The starting design is a 79-residue minibinder set against a DUF6314 domain-containing protein from Penicillium. It sits edge to edge with a target strand, its helix resting on a neighboring hydrophobic patch. Every structure and binding effect described here is inferred by computation, not observed in an experiment.

Target sequence: MAASYPTPATLLKFLSGPTWSLTRNLRSTNKNEINGQLLGTATFTNLVASDEEQDWLYTESGQFPTSSALPPALAGMASATWSKKYIWRLNNAPSELSAWFVKVGSSSNEADYLFHKFDFQSDANISINSAEQYAAPVPILPEGIPSDQTRVLQARGDHLCINDMYRTSYAFRFHRDTNELLSWSSLHVVRGPAKSQEITNHYIPQ

Starting binder: NKKLIIKKEVFLNGDTIIITVYVEGGKLIIHIRFDDGEQMIITIPLDDDSLDPDDILAYLALVIRIIAEFRSFRRRRRR

This is the structural model for those sequences.
């Protein structure tokens, strides 16, 4: 019964199928107010694999928000875009999913250093002092599908290089019968001495 | 390909960030690296004219202000 969730390899296949519409919101942890929103798209592109690991280039991008009145010398801002890249890496023995920062300036999109490993919340839900107290938002329920025909798998991204900051949590919504990935979300927690910020991402297929 | 390159360390909203600015393929590229390792790239298409240094600095200042205003890219670290 507990083994009905997709494997990490199957999850990556579902992630790489569509272009994802991305909605990113920034909120203060002390209030439910949104301080900013970005809209964009995200894709997973399979990279060259080796016998031991397979890399997927995660790319997100969108239109960079601009102020209205721009001097003519800065007209290029009206067409400015933003982008971010990570590598999601699947190791085959043992099967493990991880996220990596991409090497700056690399034309081959090479992994640089580890961002975090995925700790899926199936049976060994170890509460580590990192992001244990924060869960990613519930992924958007597609129209026409009752919530009880779906299920949500959670994962945490432990990041040991960040002092007292909690890092990343994920939630993946699957159809119970087909195991198709319907939507997903993430949470990034930024902690400071006086303020806390939460960055949420919602992904739905285009 | 690569043209003028500016690389500087900037303190923004309690974060130390590394900003690299270069021109490649007719585009102005502003690469931002946060102190936790996160990266972001802003791409600004250029008309076939090269920008003088004052225009490049103006683009950079505007990008930094917008990033700080949206906060979705800011890392914590308050004093």

On the binder's fourth strand, Ile41 and Thr43 form backbone hydrogen bonds with target Ser83 and Thr81, while Glu38 makes a salt bridge to target Lys84. The binder's helix covers target Phe64, Pro65, Leu74 and Met77, and its arginine-rich tail reaches toward target Arg24 and Gln197. Each trial is compared with the parent sequence, meaning the best design up to that point.

## Trial 1: G37F

Binder Gly37, at the start of the fourth strand, only grazes target Phe101 and Tyr113. The swap is computed to be unfavorable. No reliable pose emerges, so the ring's contacts are unknown. Glycine can adopt backbone angles that phenylalanine cannot, which may matter this close to a turn.

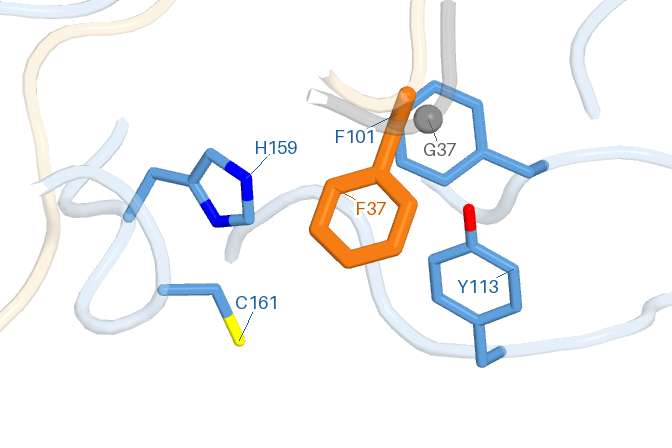
G37F overlaid on the parent's pose near target Phe101 and Tyr113, with the old side chain gray, the new one orange and target residues blue. Each close-up shows one of several predicted models, with close polar atoms joined by dashes; only those that persist from model to model count as bonds in the text.

## Trial 2: A58W

Ala58, on the binder's helix, rests against target Leu74. Tryptophan here is computed to be strongly unfavorable, and the binder can no longer be placed with confidence. The indole may simply be too large for the space.

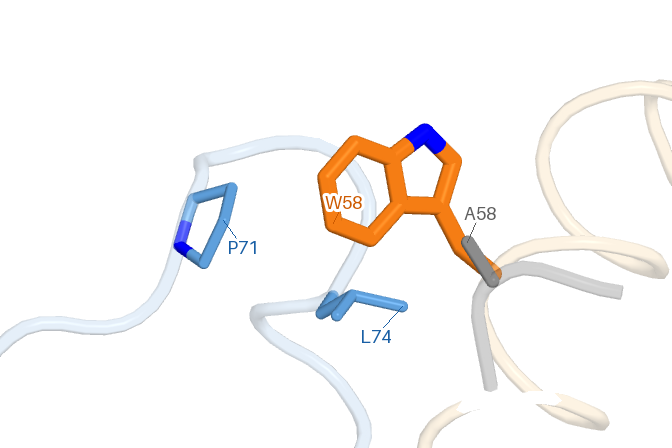
A58W beside target Pro71 and Leu74.

## Trial 3: I44Q/F73Y

Binder Ile44 lies against target Gly76 and Met77, and Phe73 in the tail touches target Leu38 and Lys84. Together the swaps are computed to be very unfavorable, leaving no dependable pose. Both add polar groups to greasy side chains, which could be costly if buried, but either might be responsible.

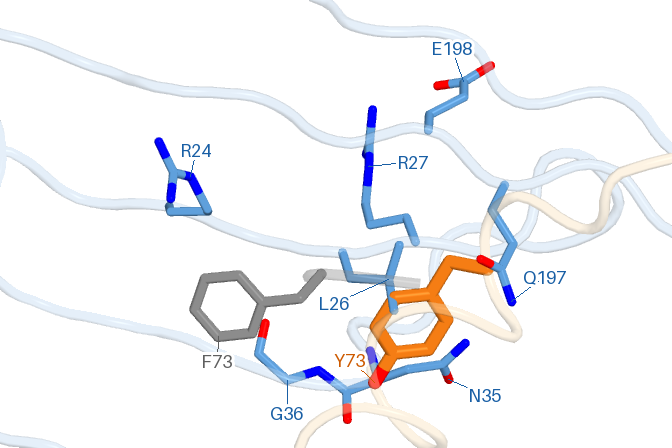
F73Y overlaid on the parent's pose, with target Arg24, Leu26 and Gln197 among the residues nearby.

## Trial 4: A58E/I66L

Both positions are on the binder's helix, Ala58 against target Leu74 and Ile66 against target Phe64 and Pro65. The computed effect is unfavorable, and the pose is too uncertain to read. A carboxylate beside Leu74 is a plausible liability, though the reshaped side chain at 66 could also contribute.

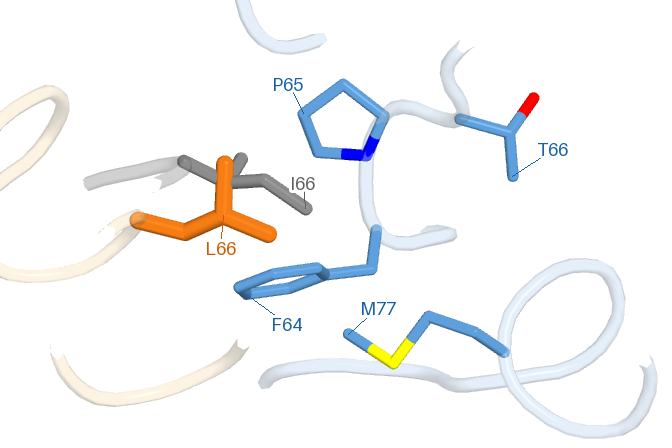
I66L with target Phe64, Pro65, Thr66 and Met77.

## Trial 5: I41T/A58L

Binder Ile41 pairs through its backbone with target Ser83, and Ala58 touches target Leu74. This combination is computed to be favorable and becomes the parent sequence.

Thr41 keeps the backbone pairing, and Leu58 still meets Leu74. Threonine is branched at the beta carbon like isoleucine and suits a strand, while leucine suits a helix and offers more hydrophobic surface than alanine. Either could explain the gain, since neither is tested alone.

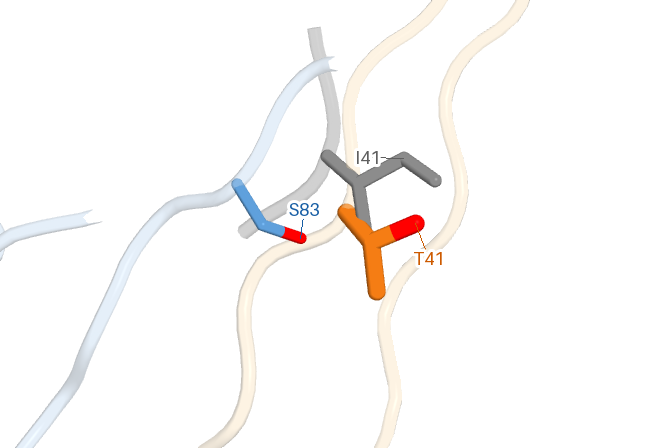
I41T next to target Ser83.

## Trial 6: E38D

In the new parent, binder Glu38 forms a salt bridge with target Lys84, hydrogen bonds to Tyr86, and lies against Tyr86 and Phe101. Shortening it by one carbon is computed to be favorable, so Asp38 is carried forward.

Aspartate keeps all these contacts. Binder Gln39 gains a backbone hydrogen bond to target Lys84, and the tail picks up target Leu26 and Tyr58. In exchange, binder Asp36 and Gly37 lose backbone bonds to target Tyr113, and Ile42 leaves target Trp82. The shorter acid may let the strand seat better while preserving the charge pair.

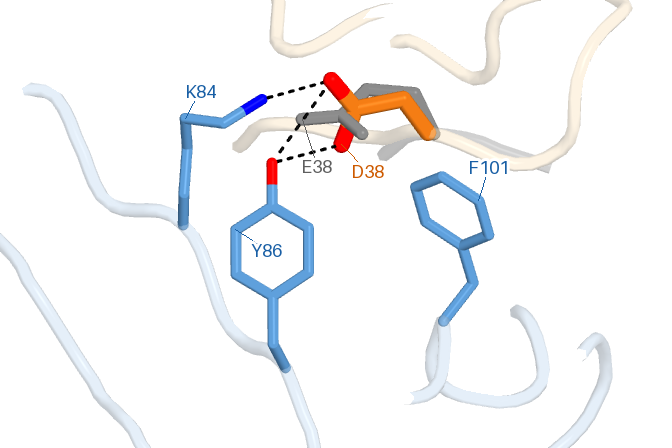
E38D among target Lys84, Tyr86 and Phe101.

## Trial 7: I17V/S72E

Binder Ile17, on the second strand, has no consistent contact with the target, while Ser72 in the tail sits against target Arg24 and Leu26. The pair is computed to be unfavorable.

Val17 stays out of contact, and Glu72 forms a salt bridge with target Lys195. But the binder moves, losing the Gln39 backbone bond and Phe73's contacts with target Phe64 and Pro65. The new charge pair apparently does not make up for the rearrangement.

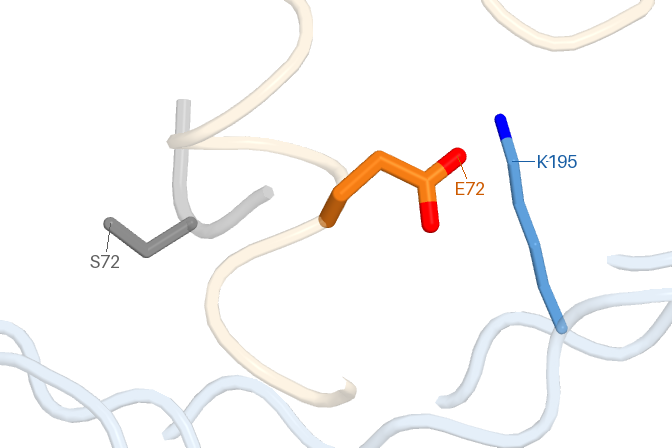
S72E near target Lys195, with the old binder overlaid on the new pose.

## Trial 8: T43I/S72E

Binder Thr43 pairs with the backbone of target Thr81, and Ser72 touches target Arg24 and Leu26. Here the result is computed to be strongly unfavorable.

Ile43 keeps the pairing, but Glu72 finds no lasting partner. The pose shifts, breaking the Gln39 backbone bond and the salt bridge from binder Arg71 to target Glu33. With two swaps, the loss cannot be pinned on isoleucine.

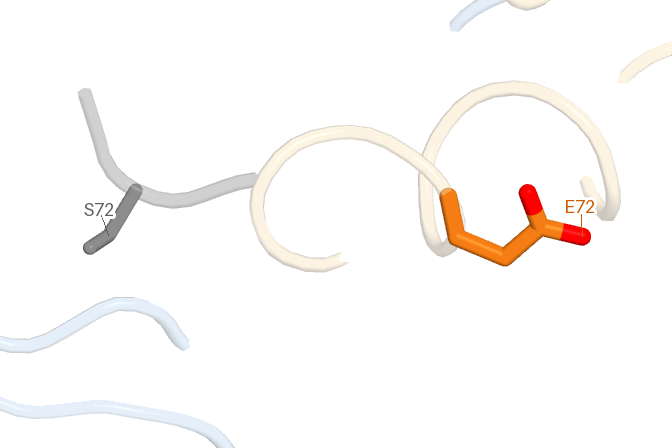
S72E with the old binder overlaid on the new pose and no target residue near enough to draw.

## Trial 9: R33H/L58I

Arg33, on the binder's third strand, touches target Val104, and Leu58 touches target Leu74. These swaps are computed to be unfavorable by a wide margin.

Both new residues keep those partners, yet the binder shifts, its Val63 leaves target Phe64 and Met77, and the Gln39 backbone bond goes. Isoleucine's branching may fit the helix less well than leucine's, although histidine's share is unknown.

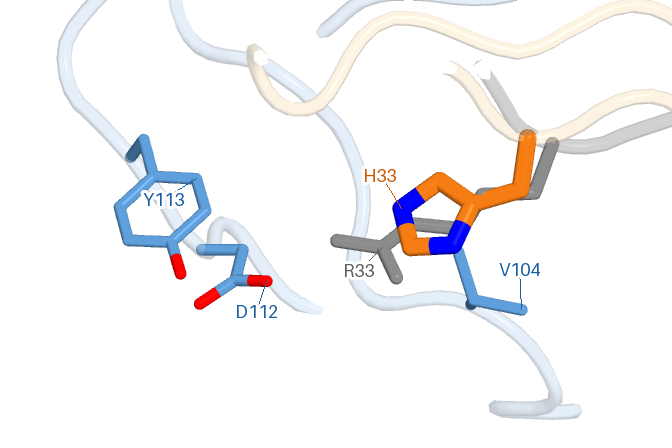
R33H near target Val104, Asp112 and Tyr113.

## Trial 10: D38Y/R75K

Binder Asp38 holds target Lys84 and Tyr86 through polar contacts. Binder Arg75 lies against target Tyr86, Phe115 and His188, hydrogen bonds to Tyr58 and Tyr203, and pairs with Glu60, though it is close to the like-charged Arg24. Changing both is computed to be highly unfavorable.

No trustworthy pose remains. Tyrosine cannot supply the salt bridge, and lysine lacks arginine's flat, multiply hydrogen-bonding tip, so both are suspects.

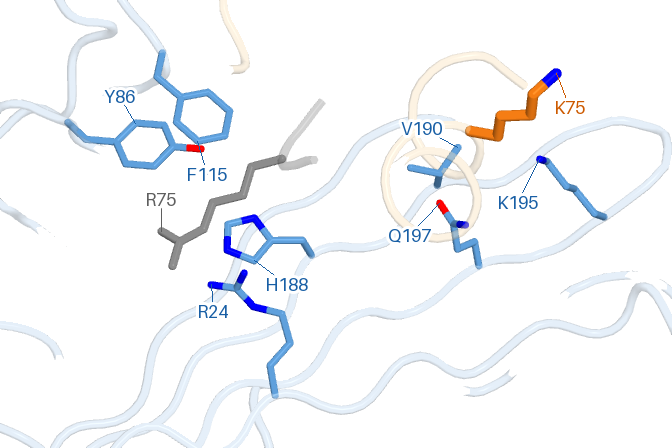
R75K overlaid on the parent's pose among target Arg24, Tyr86, Phe115 and His188.

## Trial 11: S72E

This time binder Ser72, against target Arg24 and Leu26, changes alone. The swap is computed to be strongly unfavorable.

Glu72 only brushes Arg24 despite their opposite charges. The binder shifts, Phe73 loses target Leu38 and Phe64, and the Gln39 backbone bond breaks. This spot probably suits a small neutral residue better. Glutamate could therefore account for the losses in trials 7 and 8 without help from the accompanying swaps.

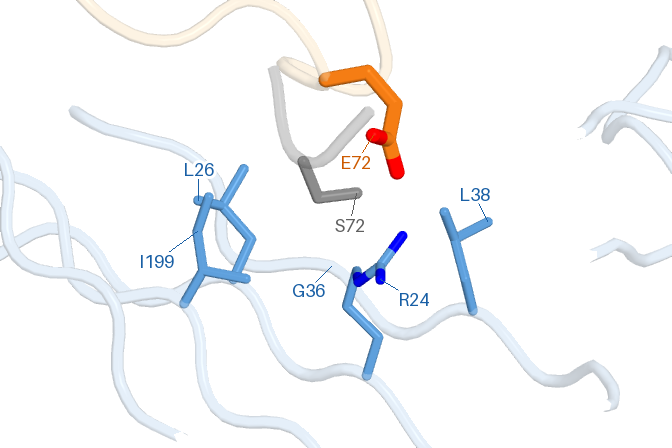
S72E with target Arg24, Leu26, Leu38 and Ile199.

## Trial 12: D55G

Binder Asp55, early in the helix, makes only glancing contact with target Ala73 and Leu74. Glycine is computed to be very unfavorable here.

Gly55 just skims Leu74. The shifted binder regains backbone bonds to target Tyr113 but loses the Gln39 backbone bond and Val63's contacts with target Phe64 and Met77. The contacts at 55 explain little. More likely, flexible glycine weakens the helix where aspartate helps stabilize its first turn.

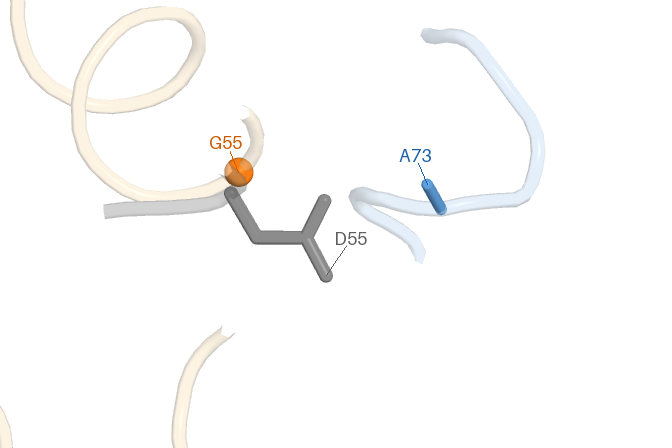
D55G near target Ala73.

## Trial 13: I66Y

Binder Ile66 nestles against target Phe64, Pro65 and Thr66. Replacing it with tyrosine is computed to be unfavorable.

Tyr66 keeps only Phe64. As the pose moves, binder Val63 loses target Met77 and Ile67 loses Phe64, although contacts with target Tyr113 and Trp82 return. The long ring seems to fit this patch less snugly than a compact aliphatic side chain.

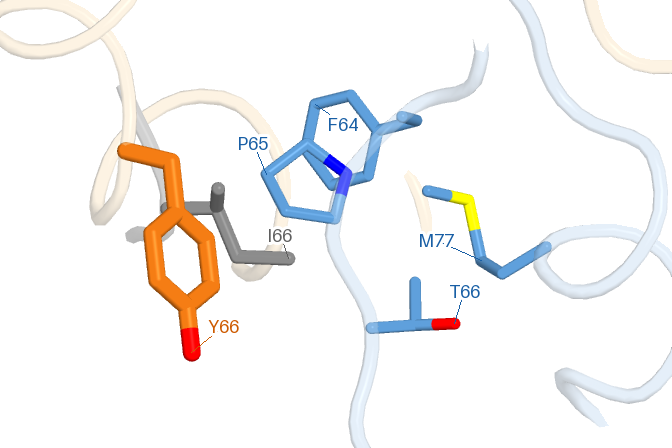
I66Y with target Phe64, Pro65, Thr66 and Met77.

## Trial 14: R33M/R77V

Binder Arg33 touches target Val104, and Arg77 in the tail lies on target Phe101 and Phe115. The pair is computed to be about neutral, and the parent sequence stays.

Met33 still meets Val104, Val77 only grazes target Tyr166, and binder Arg79 gains contact with target Tyr113. Neither arginine appears essential, unless the two effects offset each other.

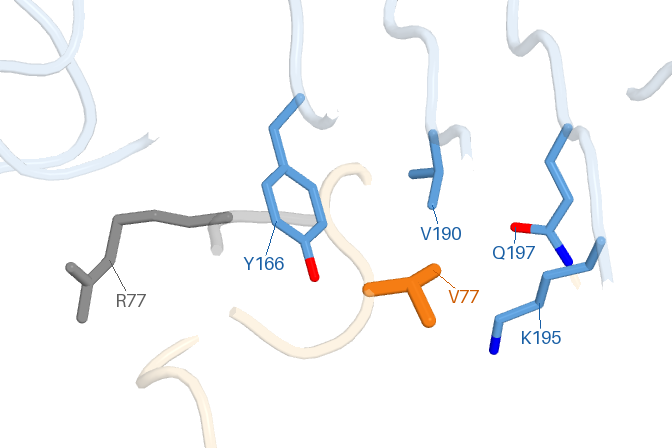
R77V near target Tyr166, Val190, Lys195 and Gln197, with the old binder overlaid on the new pose.

## Trial 15: Q39L/Y59H

Binder Gln39 bonds to target Lys84 through its backbone and also hydrogen bonds to the backbone of target Val102. Binder Tyr59 covers target Leu74, Gly76 and Met77 and hydrogen bonds to the backbone at Ala73 and Gly76. The computed outcome is strongly unfavorable.

In a shifted pose, Leu39 makes only faint contact with Lys84 and Val104, His59 touches Pro71 and Leu74, and binder Asp38 loses target Tyr86. Both swapped positions lose their hydrogen bonds, so either may drive the decline.

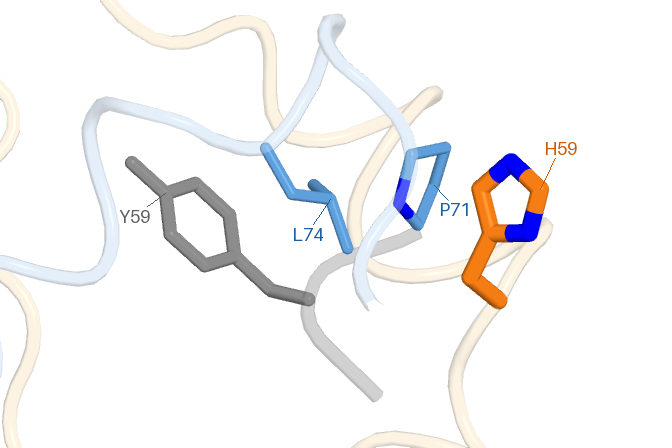
Y59H beside target Pro71 and Leu74, with the old binder overlaid on the new pose.

## Trial 16: R33E/P45E

Binder Arg33 sits on target Val104, and Pro45, at the end of the fourth strand, sits on target Ser79. Placing glutamate at both is computed to be very unfavorable.

Glu33 keeps Val104, but Glu45 has no stable contact. The binder moves, its His31 leaves Val104, and both the Gln39 backbone bond and the Arg71 salt bridge disappear. Losing proline's rigidity may be the cause, as may placing an acid near target Asp112.

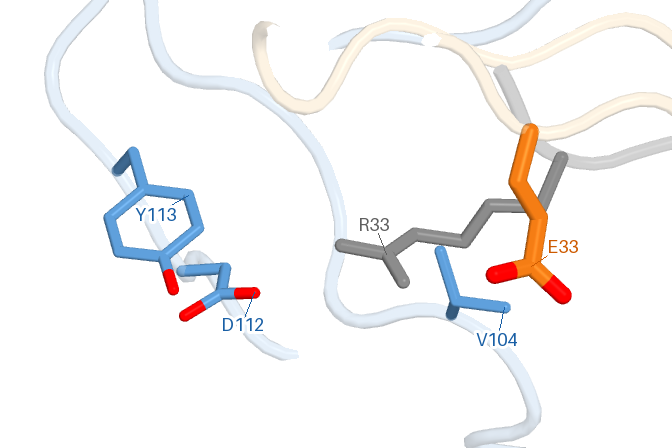
R33E near target Val104, Asp112 and Tyr113.

## Trial 17: I42V/R75F

Binder Ile42 touches target Phe64. Binder Arg75 rests against target Tyr86, Phe115 and His188, with polar links to Tyr58, Glu60 and Tyr203 and the positive Arg24 nearby. These swaps are computed to be favorable, and both are kept.

Val42 still touches Phe64. Phe75 gives up the polar links but contacts Arg24, Tyr86, Phe115, His188 and Ile199. A neutral ring plausibly suits this aromatic pocket and removes repulsion from Arg24, though valine's contribution cannot be separated.

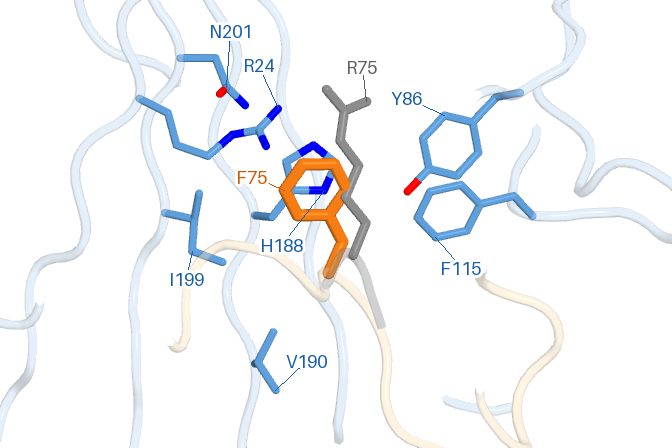
R75F among target Arg24, Tyr86, Phe115, His188 and Ile199.

## What the predictions favor

The best design comes from trial 17 and carries E38D/T41 together with its other changes; relative to the start, the full set is E38D/I41T/I42V/A58L/R75F. It is computed to be far more favorable than the starting binder, with a confidently modelled interface.

Final sequence: NKKLIIKKEVFLNGDTIIITVYVEGGKLIIHIRFDDGDQMTVTIPLDDDSLDPDDILLYLALVIRIIAEFRSFRFRRRR

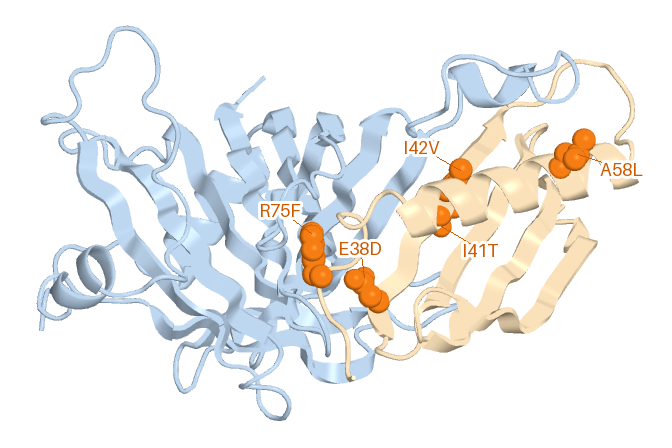
The final complex, with the target pale blue, the binder pale orange and the side chains that differ from the start as orange spheres.

The predictions favor an edge strand paired with target Thr81, Ser83 and Lys84 through binder positions 43, 41 and 39. A short acid at binder 38 suits target Lys84 and Tyr86, and it is the only gain traced to a single swap. The Gln39 backbone bond that comes with it is missing from many of the poorer variants.

Over target Phe64, Pro65, Leu74 and Met77, the favored binder side chains are compact and hydrophobic: Val42, Ile44, Leu58, Leu62, Val63, Ile66 and Ile67, with Tyr59 adding a hydrogen bond. In the tail, the best design keeps a small Ser72 and places Phe73 on target Leu38 and Phe64, with Phe75 in the pocket around target Tyr86, Phe115 and His188.

The clearest things to avoid in the binder are phenylalanine at 37, glycine at 55, tryptophan at 58, tyrosine at 66 and glutamate at 72, each computed to be unfavorable alone. Paired swaps also suggest, less firmly, keeping the hydrogen bonds at 39 and 59 and keeping new polar groups off the hydrophobic face.